# Designing an antibody Fv against a Brachyspira thermonuclease family protein

This site on a thermonuclease family protein from Brachyspira poses a problem of mixed chemistry. Aromatic and aliphatic side chains lie close to carboxylates, so a binder has to cover nonpolar surface while leaving the charged groups either hydrated or paired with polar partners.

Target sequence: MDGDTISYNNNLYRFIGIDAPELEQVYGKEARDYVSNLIKNSDKVSMLVSSYDIFDRILCHVLIDDVPLAYYMIEEKLAKETVLKYGDNGFSEIASNIVYLSKFQGRRKFTDPARYRRENR

Starting Fv: VH: QVQLVQSGAEVRKPGASTKVSCKASGYGQLFGYIHWVRQAPGQGLEWMGIIDMLDGSTTYAQKLQGRVTMTRDTSTSTVYMELSSLRSEDTAVYYCARSNVTVYVTDWRMRYWGQGTLVTVSS VL: QSVLTQPSSVSGTPGQRVTISCSGSSSNIGANGVNWYQQLPGTAPKLLIYGNSDRRSGVPDRFSGSKSGTSASLAISGLQSEDEADYYCAARDSIRNIAVFGGGTKLTVL

Modelled complex:
């Protein structure tokens, strides 16, 4: 997996409201390892499912002990928010917090993941 | 690992103020809630108040309204609790404790606790 | 006087099952999840049970929590000497937007 997509039980899950570096990108492994450590140190991991994208990925918020994973990723500067461009995906409070947390961040550590994906696909 | 480390023990005179610090390390420094809970010698836990790390908003126990102030410094991941007009019954161990911002805002589970700070109020 | 009512003490012998009750109101226990804290002598409280019945990682399954209406209960089966501690229930109060604690229960293992 990379920092914003996971594979589980033959399904692909895409994290809502953020975009993380691709695995091959600078900090892609750091983002993945950070997510893995959060999961390892949690009591419970769950999901809030929004919908499916055109590639049949499950659009969701992953919850670490009921806390959206996105909050941690934005705080650590391991993801950029996508809420302002793409909206709240039906979770307005989570989206507001993602935007608010992103205002306290400096420049992200990595190339825009969407541009990276285009350039290396 | 999330850790909360508090400032050291203090001795104060009645009428003075005390300001106890609580420095967080580990995940989730810019969001979540810090609670302050005190425990007088031989007594139970008494909730004092909460500060929201996202926006700095606070809610205090009614008994302490007007005497307690909680603030945050996001650059140092530190929360402060100031209690003024101290009385002998304010002698207690003061704990900071952290609960997360969850999608189920139902229980304020205080998962992480500081080591406690003894504040003694005596003449 | 605590907002949530707990017995001041309970006791049991090793291997017994004991319960600690916690009584509140519709605005706290009735509306919100109940948390239980264990406090060993000379230490900070430690979250044991949250959301009425969920165990924190590392808490033995002989600890269980439940809620009915405005009352909650912590049960400890297979009692062990290291369970001797003070136990506190807590909940958010939705009307006052505060946290409330029980008065605490001293568990003695005989």
């Amino acid at each position: 997996m990379d920092g914003d997509t996971i594979s589980y039980n033959n399904n692909l899950y895409r994290f809502i409201g953020i975009d993380a570096p691709e695995l091959e990108q600078v900090y892609g492994k750091e983002a993945r390892d950070y997510v893995s450590n959060l999961i390892k140190n949690s009591d419970k991991v769950s999901m809030l499912v929004s919908s499916y994208d055109i590639f049949d990925r499950i659009l969701c918020h992953v919850l670490i002990d009921d806390v959206p994973l996105a909050y941690y990723m934005i705080e650590e500067k391991l993801a950029k928010e996508t809420v302002l461009k793409y909206g709240d995906n039906g979770f307005s409070e989570i989206a507001s917090n993602i935007v608010y947390l992103s205002k306290f961040q400096g420049r992200r550590k990595f190339t825009d993941p969407a541009r990276y994906r285009r350039e290396n696909r | 690992q999330v850790q909360l480390v508090q400032s050291g023990a203090e001795v104060r005179k009645p009428g003075a103020s005390t300001k106890v610090s609580c420095k967080a390390s580990g995940y989730g420094q810019l969001f979540g809630y810090i609670h302050w809970v005190r425990q007088a010698p031989g007594q139970g836990l008494e909730w004092m108040g909460i500060i929201d790390m996202l926006d700095g908003s606070t809610t205090y126990a009614q008994k302490l309204q007007g005497r307690v102030t909680m603030t945050r410094d996001t650059s140092t991941s530190t929360v402060y609790m100031e209690l003024s007009s101290l009385r002998s019954e304010d002698t207690a161990v003061y704990y900071c404790a952290r609960s997360n911002v969850t999608v189920y805002v139902t229980d304020w589970r205080m998962r992480y606790w500081g080591q406690g700070t003894l504040v003694t109020v005596s003449s | 006087q605590s907002v949530l009512t707990q017995p001041s003490s309970v006791s049991g012998t090793p291997g017994q099952r004991v319960t600690i009750s916690c009584s509140g109101s519709s605005s706290n226990i009735g509306a919100n999840g109940v948390n239980w804290y264990q406090q060993l002598p000379g230490t900070a409280p430690k979250l044991l049970i949250y959301g009425n019945s969920d165990r924190r990682s590392g808490v033995p399954d002989r600890f269980s929590g439940s809620k009915s209406g405005t009352s909650a209960s912590l049960a400890i089966s297979g009692l062990q000497s290291e369970d001797e501690a003070d136990y506190y229930c807590a909940a958010r109060d939705s009307i006052r937007n505060i946290a409330v604690f029980g008065g605490g229960t001293k568990l003695t293992v005989l």

The structures and binding outcomes described here all come from computation, not from experiment. Numbering is sequential along each chain rather than by an antibody scheme. Binder residues are labelled VH or VL, and unlabelled residues belong to the target.

At the start, CDR-H1 and CDR-H2 rest against target helices, CDR-H3 lies along the loop containing D66, and CDR-L2 reaches D43. Each design is made from the best one so far, called the parent, and is compared with it.

Design 1. VH F31→D/V103→K scores below the parent. VH F31, in CDR-H1, sits among Y71, Y72, E75 and L101. VH V103, in CDR-H3, nestles against L48, L63, P68 and I94 and forms a backbone hydrogen bond with D66. The variant cannot be placed reliably. Burying charges in these largely nonpolar surroundings is probably costly, though the two effects cannot be separated.

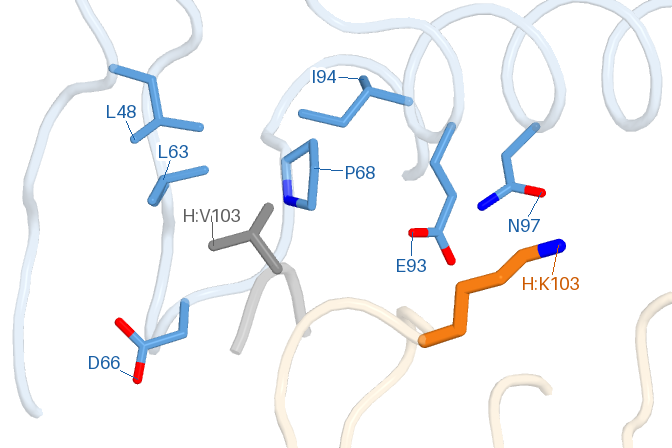
VH V103→K is overlaid on the parent's pose near L48, L63, P68 and I94, with the old side chain gray, the new one orange and target residues blue. Only one of the repeated predictions is pictured each time, with dashes for its possible hydrogen bonds; only those that persist from model to model count as bonds in the text.

Design 2. VH Y27→M scores about level with the parent and is not kept. Methionine at this CDR-H1 position covers Y34, L38 and Y72, as tyrosine does. The patch seems to accept nonpolar bulk without requiring a ring.

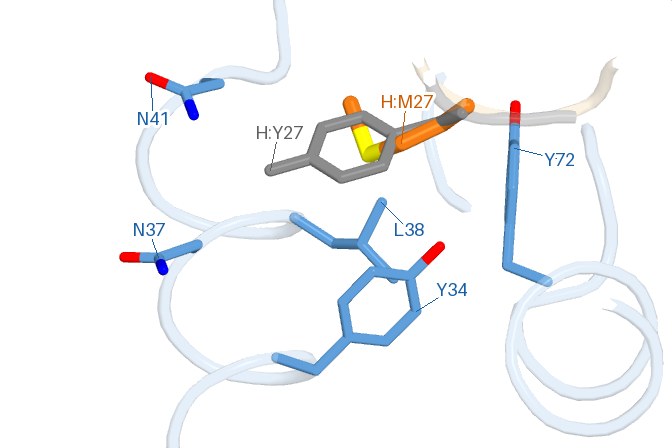
VH Y27→M is shown beside target Y34, L38 and Y72.

Design 3. VH F31→Y/VL Y50→K underperforms in silico, and its binding geometry is uncertain. Tyrosine adds a hydroxyl where VH F31 meets Y71, Y72 and L101, while lysine replaces a framework residue that only grazes D43. The hydroxyl may be hard to accommodate, but the lysine could also be responsible.

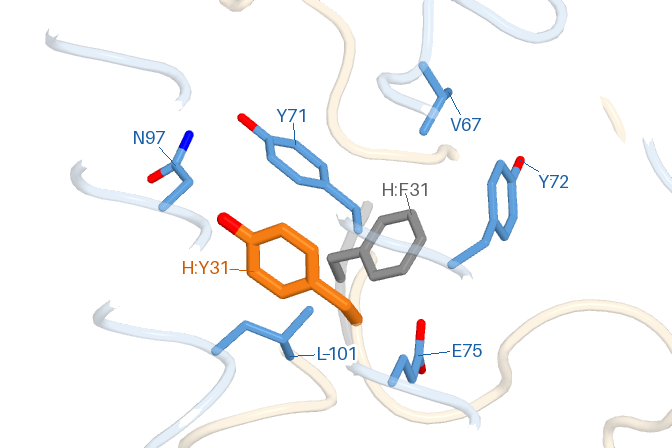
VH F31→Y is shown with target Y71, Y72, E75 and L101.

Design 4. VH Y27→F/VL R56→S leaves predicted binding essentially unchanged, so the parent stays. Phenylalanine retains Y34, L38 and Y72, again suggesting that the hydroxyl is dispensable. In CDR-L2, serine merely brushes D43, like the arginine before it. Elsewhere, VL S57 gains a hydrogen bond to D43, and VH L54 picks up F104 but loses its backbone hydrogen bond to Y100.

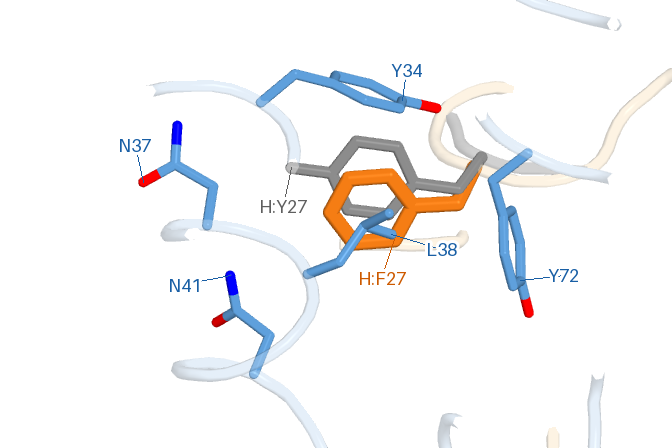
VH Y27→F appears next to target Y34, L38 and Y72.

Design 5. VH L54→I/R111→W is superior by the score and becomes the parent. In CDR-H2, isoleucine keeps the packing and backbone hydrogen bond with Y100 but gives up N97 and L101. In CDR-H3, tryptophan stays against D65 while the salt bridge to D43 disappears. These losses do not explain the gain. Better shape fit is possible, but neither mutation can be credited alone.

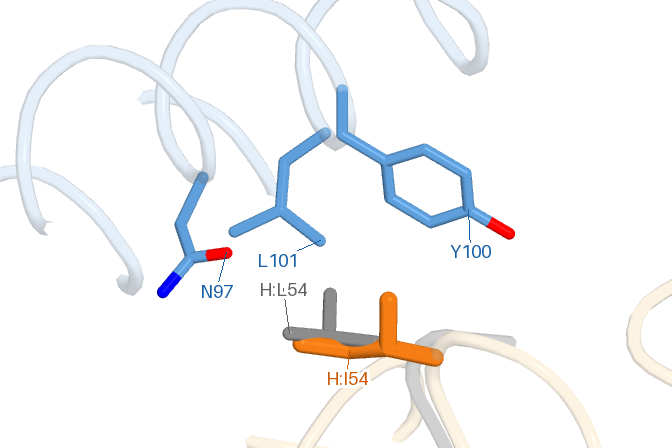
VH L54→I is shown with target N97, Y100 and L101.

Design 6. With VH Q29→N/V105→T, predicted binding is weaker. VH N29 preserves the CDR-H1 backbone hydrogen bond to E75, and VH position 105, in CDR-H3, has no persistent target contact as either residue. Nearby, VH V103 loses touch with L48, which hints at a small, unfavorable shift of the loop.

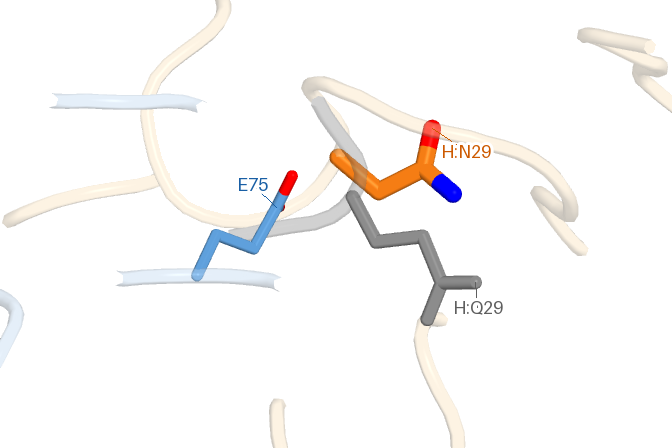
VH Q29→N is shown near target E75.

Design 7. VH I34→F/VH V103→E/VL N97→G scores far below the parent and yields no dependable pose. Neither VH I34 in CDR-H1 nor VL N97 in CDR-L3 steadily touches the target, whereas VH V103 lies against L48, L63, P68 and I94. As in design 1, a charge facing that nonpolar cluster is a likely cause, although the other mutations could disturb the loops.

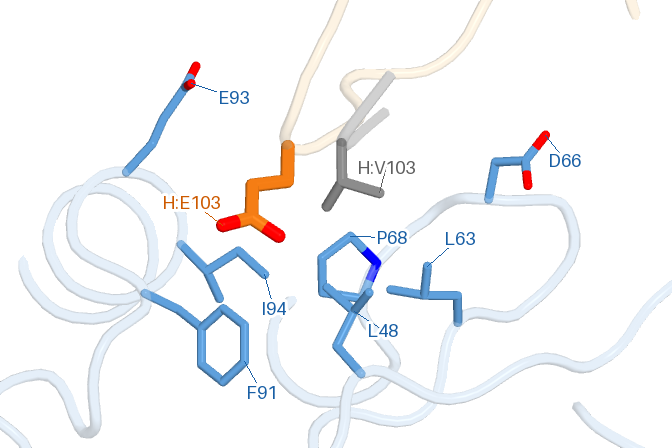
VH V103→E is drawn with target L48, L63, P68 and I94.

Design 8. VH Q29→D/L30→R/F31→L is predicted to destabilize the complex severely. In the parent, VH Q29 and VH L30 hydrogen-bond to E75 through their backbones, VH L30 touches F104, and VH F31 contacts V67, Y71, Y72, E75 and L101. The variant has no well-defined placement. An acid near E75, a charge replacing leucine and the loss of the ring could each contribute.

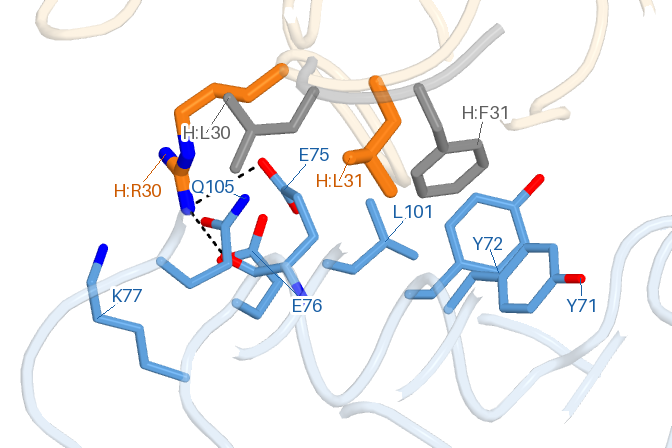
VH L30→R/F31→L is shown with target Y71, Y72, E75, E76 and L101.

Design 9. VH F31→Y/T102→L/Y104→I is markedly inferior by the score. It adds the same hydroxyl as design 3 and reshapes two CDR-H3 side chains that rest on D66. No trustworthy pose emerges, but purely aliphatic replacements plausibly make poorer neighbors for that carboxylate than threonine and tyrosine do.

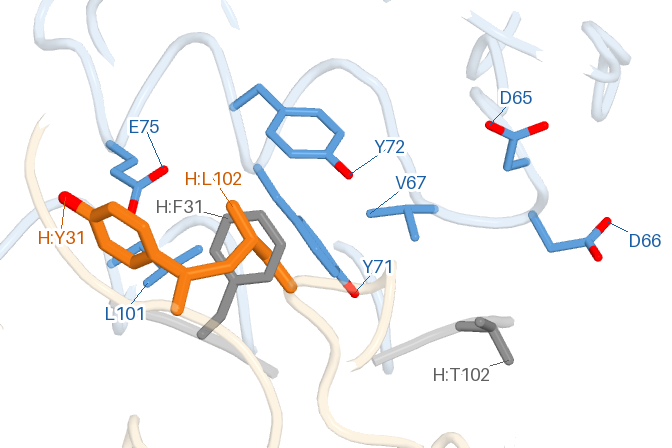
VH F31→Y/T102→L is laid onto the parent's pose beside target D66, Y71, Y72 and E75.

Design 10. VH Q29→N/M110→L underperforms in silico by a wide margin, and its position on the target is unresolved. In the parent, VH Q29 engages E75 through its backbone, and VH M110 in CDR-H3 makes no lasting contact. Any effect is therefore probably indirect, perhaps through loop conformation.

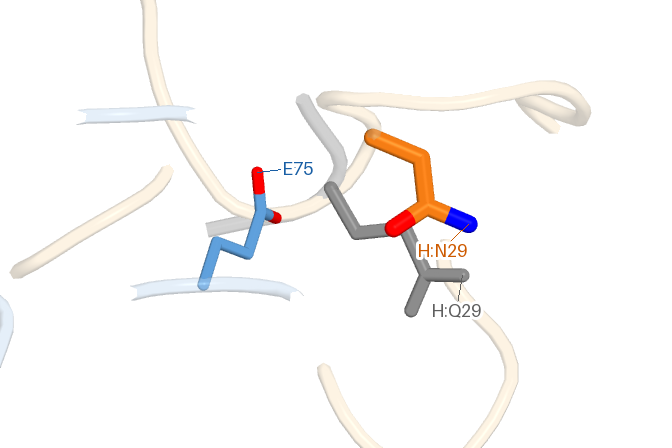
VH Q29→N appears alongside target E75.

Design 11. For VL N32→S, predicted binding is much weaker. This CDR-L1 asparagine has no regular contact with the target, yet the serine variant cannot be placed with confidence. The contacts offer no explanation.

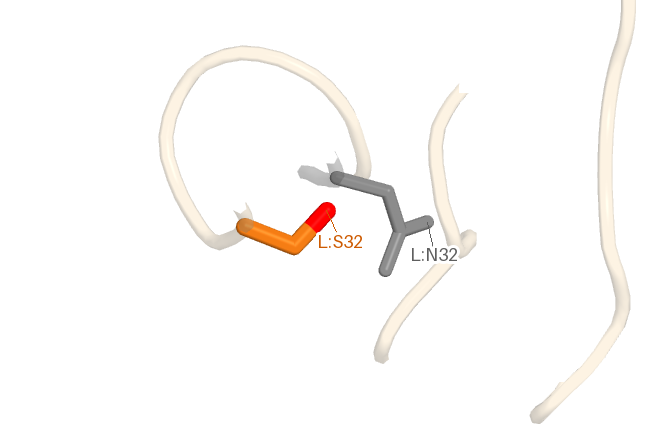
VL N32→S is shown with no target residue close enough to draw.

Design 12. VH T102→R/Y104→K scores far below the parent. Both original CDR-H3 residues lie against D66, so positive charges might seem complementary, but no reliable complex results. Long, strongly hydrated side chains may sacrifice close packing without reaching a useful salt-bridge geometry.

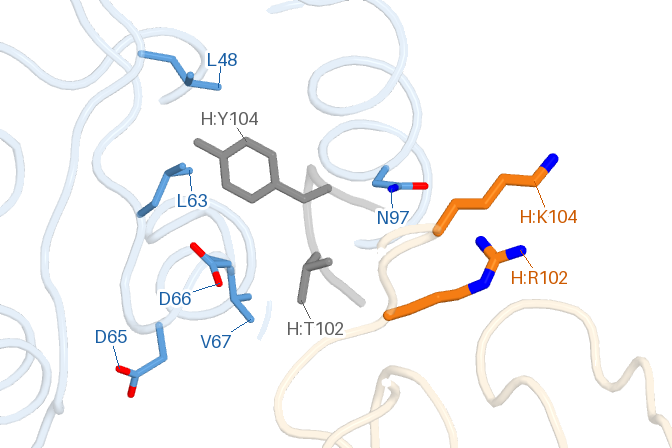
VH T102→R/Y104→K is overlaid on the parent's pose near target L48, D65, D66 and V67.

Design 13. VH Q29→N alone is greatly inferior by the score, with no settled pose. The mutation shared by designs 6 and 10 is thus unfavorable by itself in this parent. Because the parent's bond to E75 uses the backbone, the shorter side chain may act by changing the shape that CDR-H1 prefers among these particular neighbors.

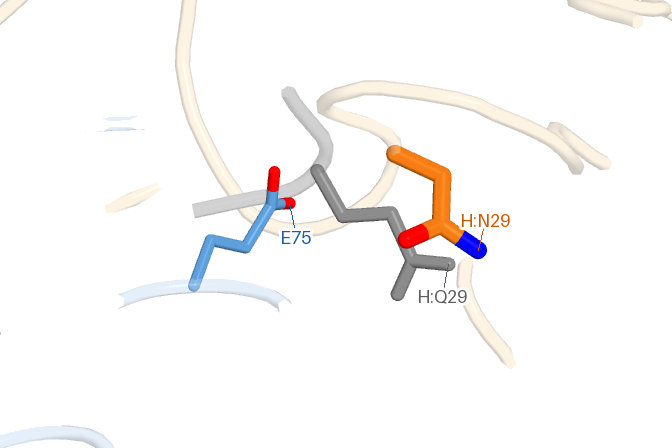
VH Q29→N is drawn with target E75.

Design 14. VH G28→N is predicted to destabilize the complex substantially. The CDR-H1 glycine makes a backbone hydrogen bond to E75, and the variant's contacts cannot be assigned reliably. In this arrangement of the loop, asparagine may be too bulky or may strain the backbone.

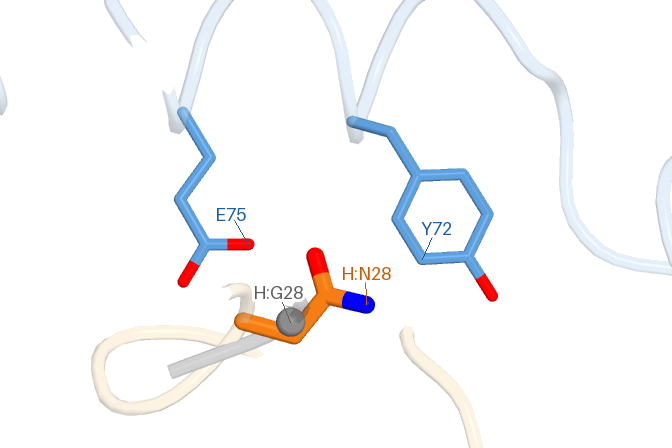
VH G28→N is shown near target Y72 and E75.

Design 15. VH G32→V outperforms the parent in silico and is carried forward. Neither residue steadily contacts the target, but the surrounding CDR-H1 contacts shift. VH L30 gains L101, VH F31 exchanges V67 and Y72 for N97 and Y100, and VH G28 loses its hydrogen bond to E75. Valine restricts the backbone far more than glycine does, and probably seats the loop differently against the helices.

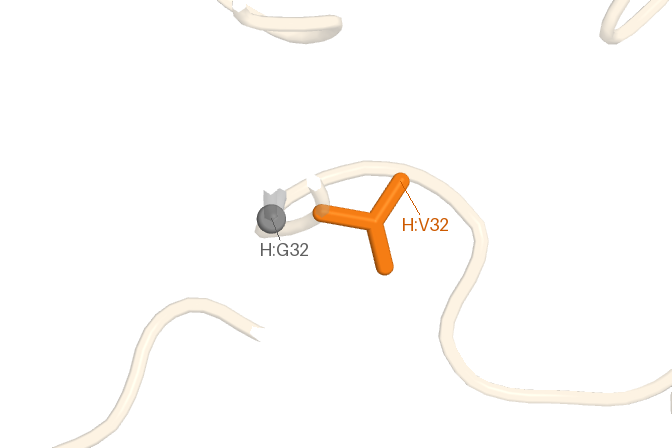
VH G32→V is shown without target residues, as none lies close enough.

Design 16. VH G28→A/Q29→N/M110→L scores above the parent and replaces it. Alanine rests on Y72, where glycine only skims Y34, Y72 and E75. VH N29 keeps the backbone bond to E75, and VH L110, like methionine, has no steady contact. VH F31 gains a backbone bond to E75, while VH Y27 loses Y72, VH L30 loses L101 and VH T74 loses F104. Two of these mutations make up the much lower-scoring design 10, so VH V32, VH A28 or both probably change what the binder tolerates.

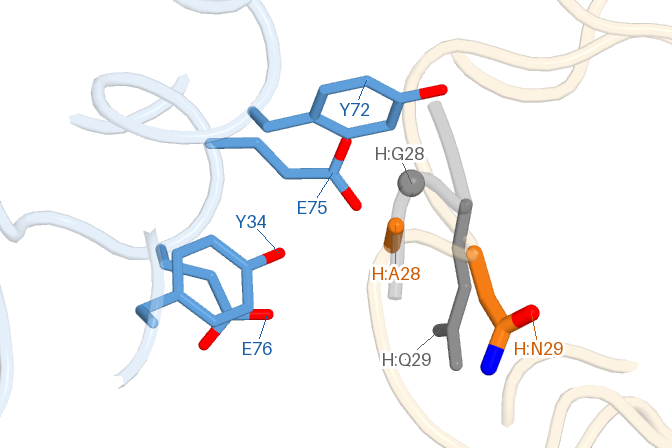
VH G28→A/Q29→N is shown with target Y34, Y72, E75 and E76.

Design 16 is the best overall. It carries VH G28→A/Q29→N/G32→V/L54→I/M110→L/R111→W with VL unchanged, scores far above the starting Fv, and has a confidently predicted interface.

Final Fv: VH: QVQLVQSGAEVRKPGASTKVSCKASGYANLFVYIHWVRQAPGQGLEWMGIIDMIDGSTTYAQKLQGRVTMTRDTSTSTVYMELSSLRSEDTAVYYCARSNVTVYVTDWRLWYWGQGTLVTVSS VL: QSVLTQPSSVSGTPGQRVTISCSGSSSNIGANGVNWYQQLPGTAPKLLIYGNSDRRSGVPDRFSGSKSGTSASLAISGLQSEDEADYYCAARDSIRNIAVFGGGTKLTVL

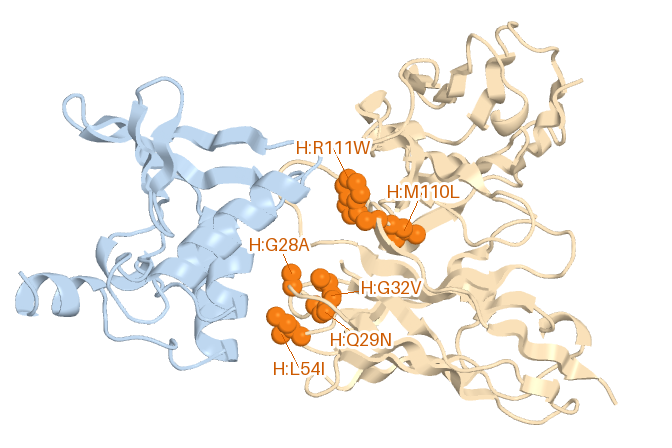
The final complex is shown with the target pale blue, the binder pale orange and the side chains that differ from the start as orange spheres.

On the target's helices, the predictions favor a CDR-H1 that offers its backbone to E75, through VH N29, VH L30 and VH F31, while nonpolar side chains cover the surrounding surface. Phenylalanine at VH 31 meets Y71, N97, Y100 and L101, and VH I54 in CDR-H2 adds Y100 and F104. Against Y34 and L38, tyrosine, phenylalanine and methionine serve about equally at VH 27 in the starting background. Valine at VH 32 is the one individually demonstrated gain in score, and a small residue appears to suit VH 28.

Along the acidic loop, the predictions favor a compact nonpolar side chain at VH 103, facing L63, P68 and I94, flanked by threonine and tyrosine. VH R109 forms a salt bridge with D66, VH W111 covers D43 and D65, VL D54 pairs with K44, and the VL S57 backbone bonds to D43.

The predictions disfavor designs that put charges at VH 102 to 104 or replace VH F31, although that evidence comes from combined mutations. They also favor keeping VL N32 despite its lack of steady contact, and judging each CDR-H1 mutation together with its neighbors.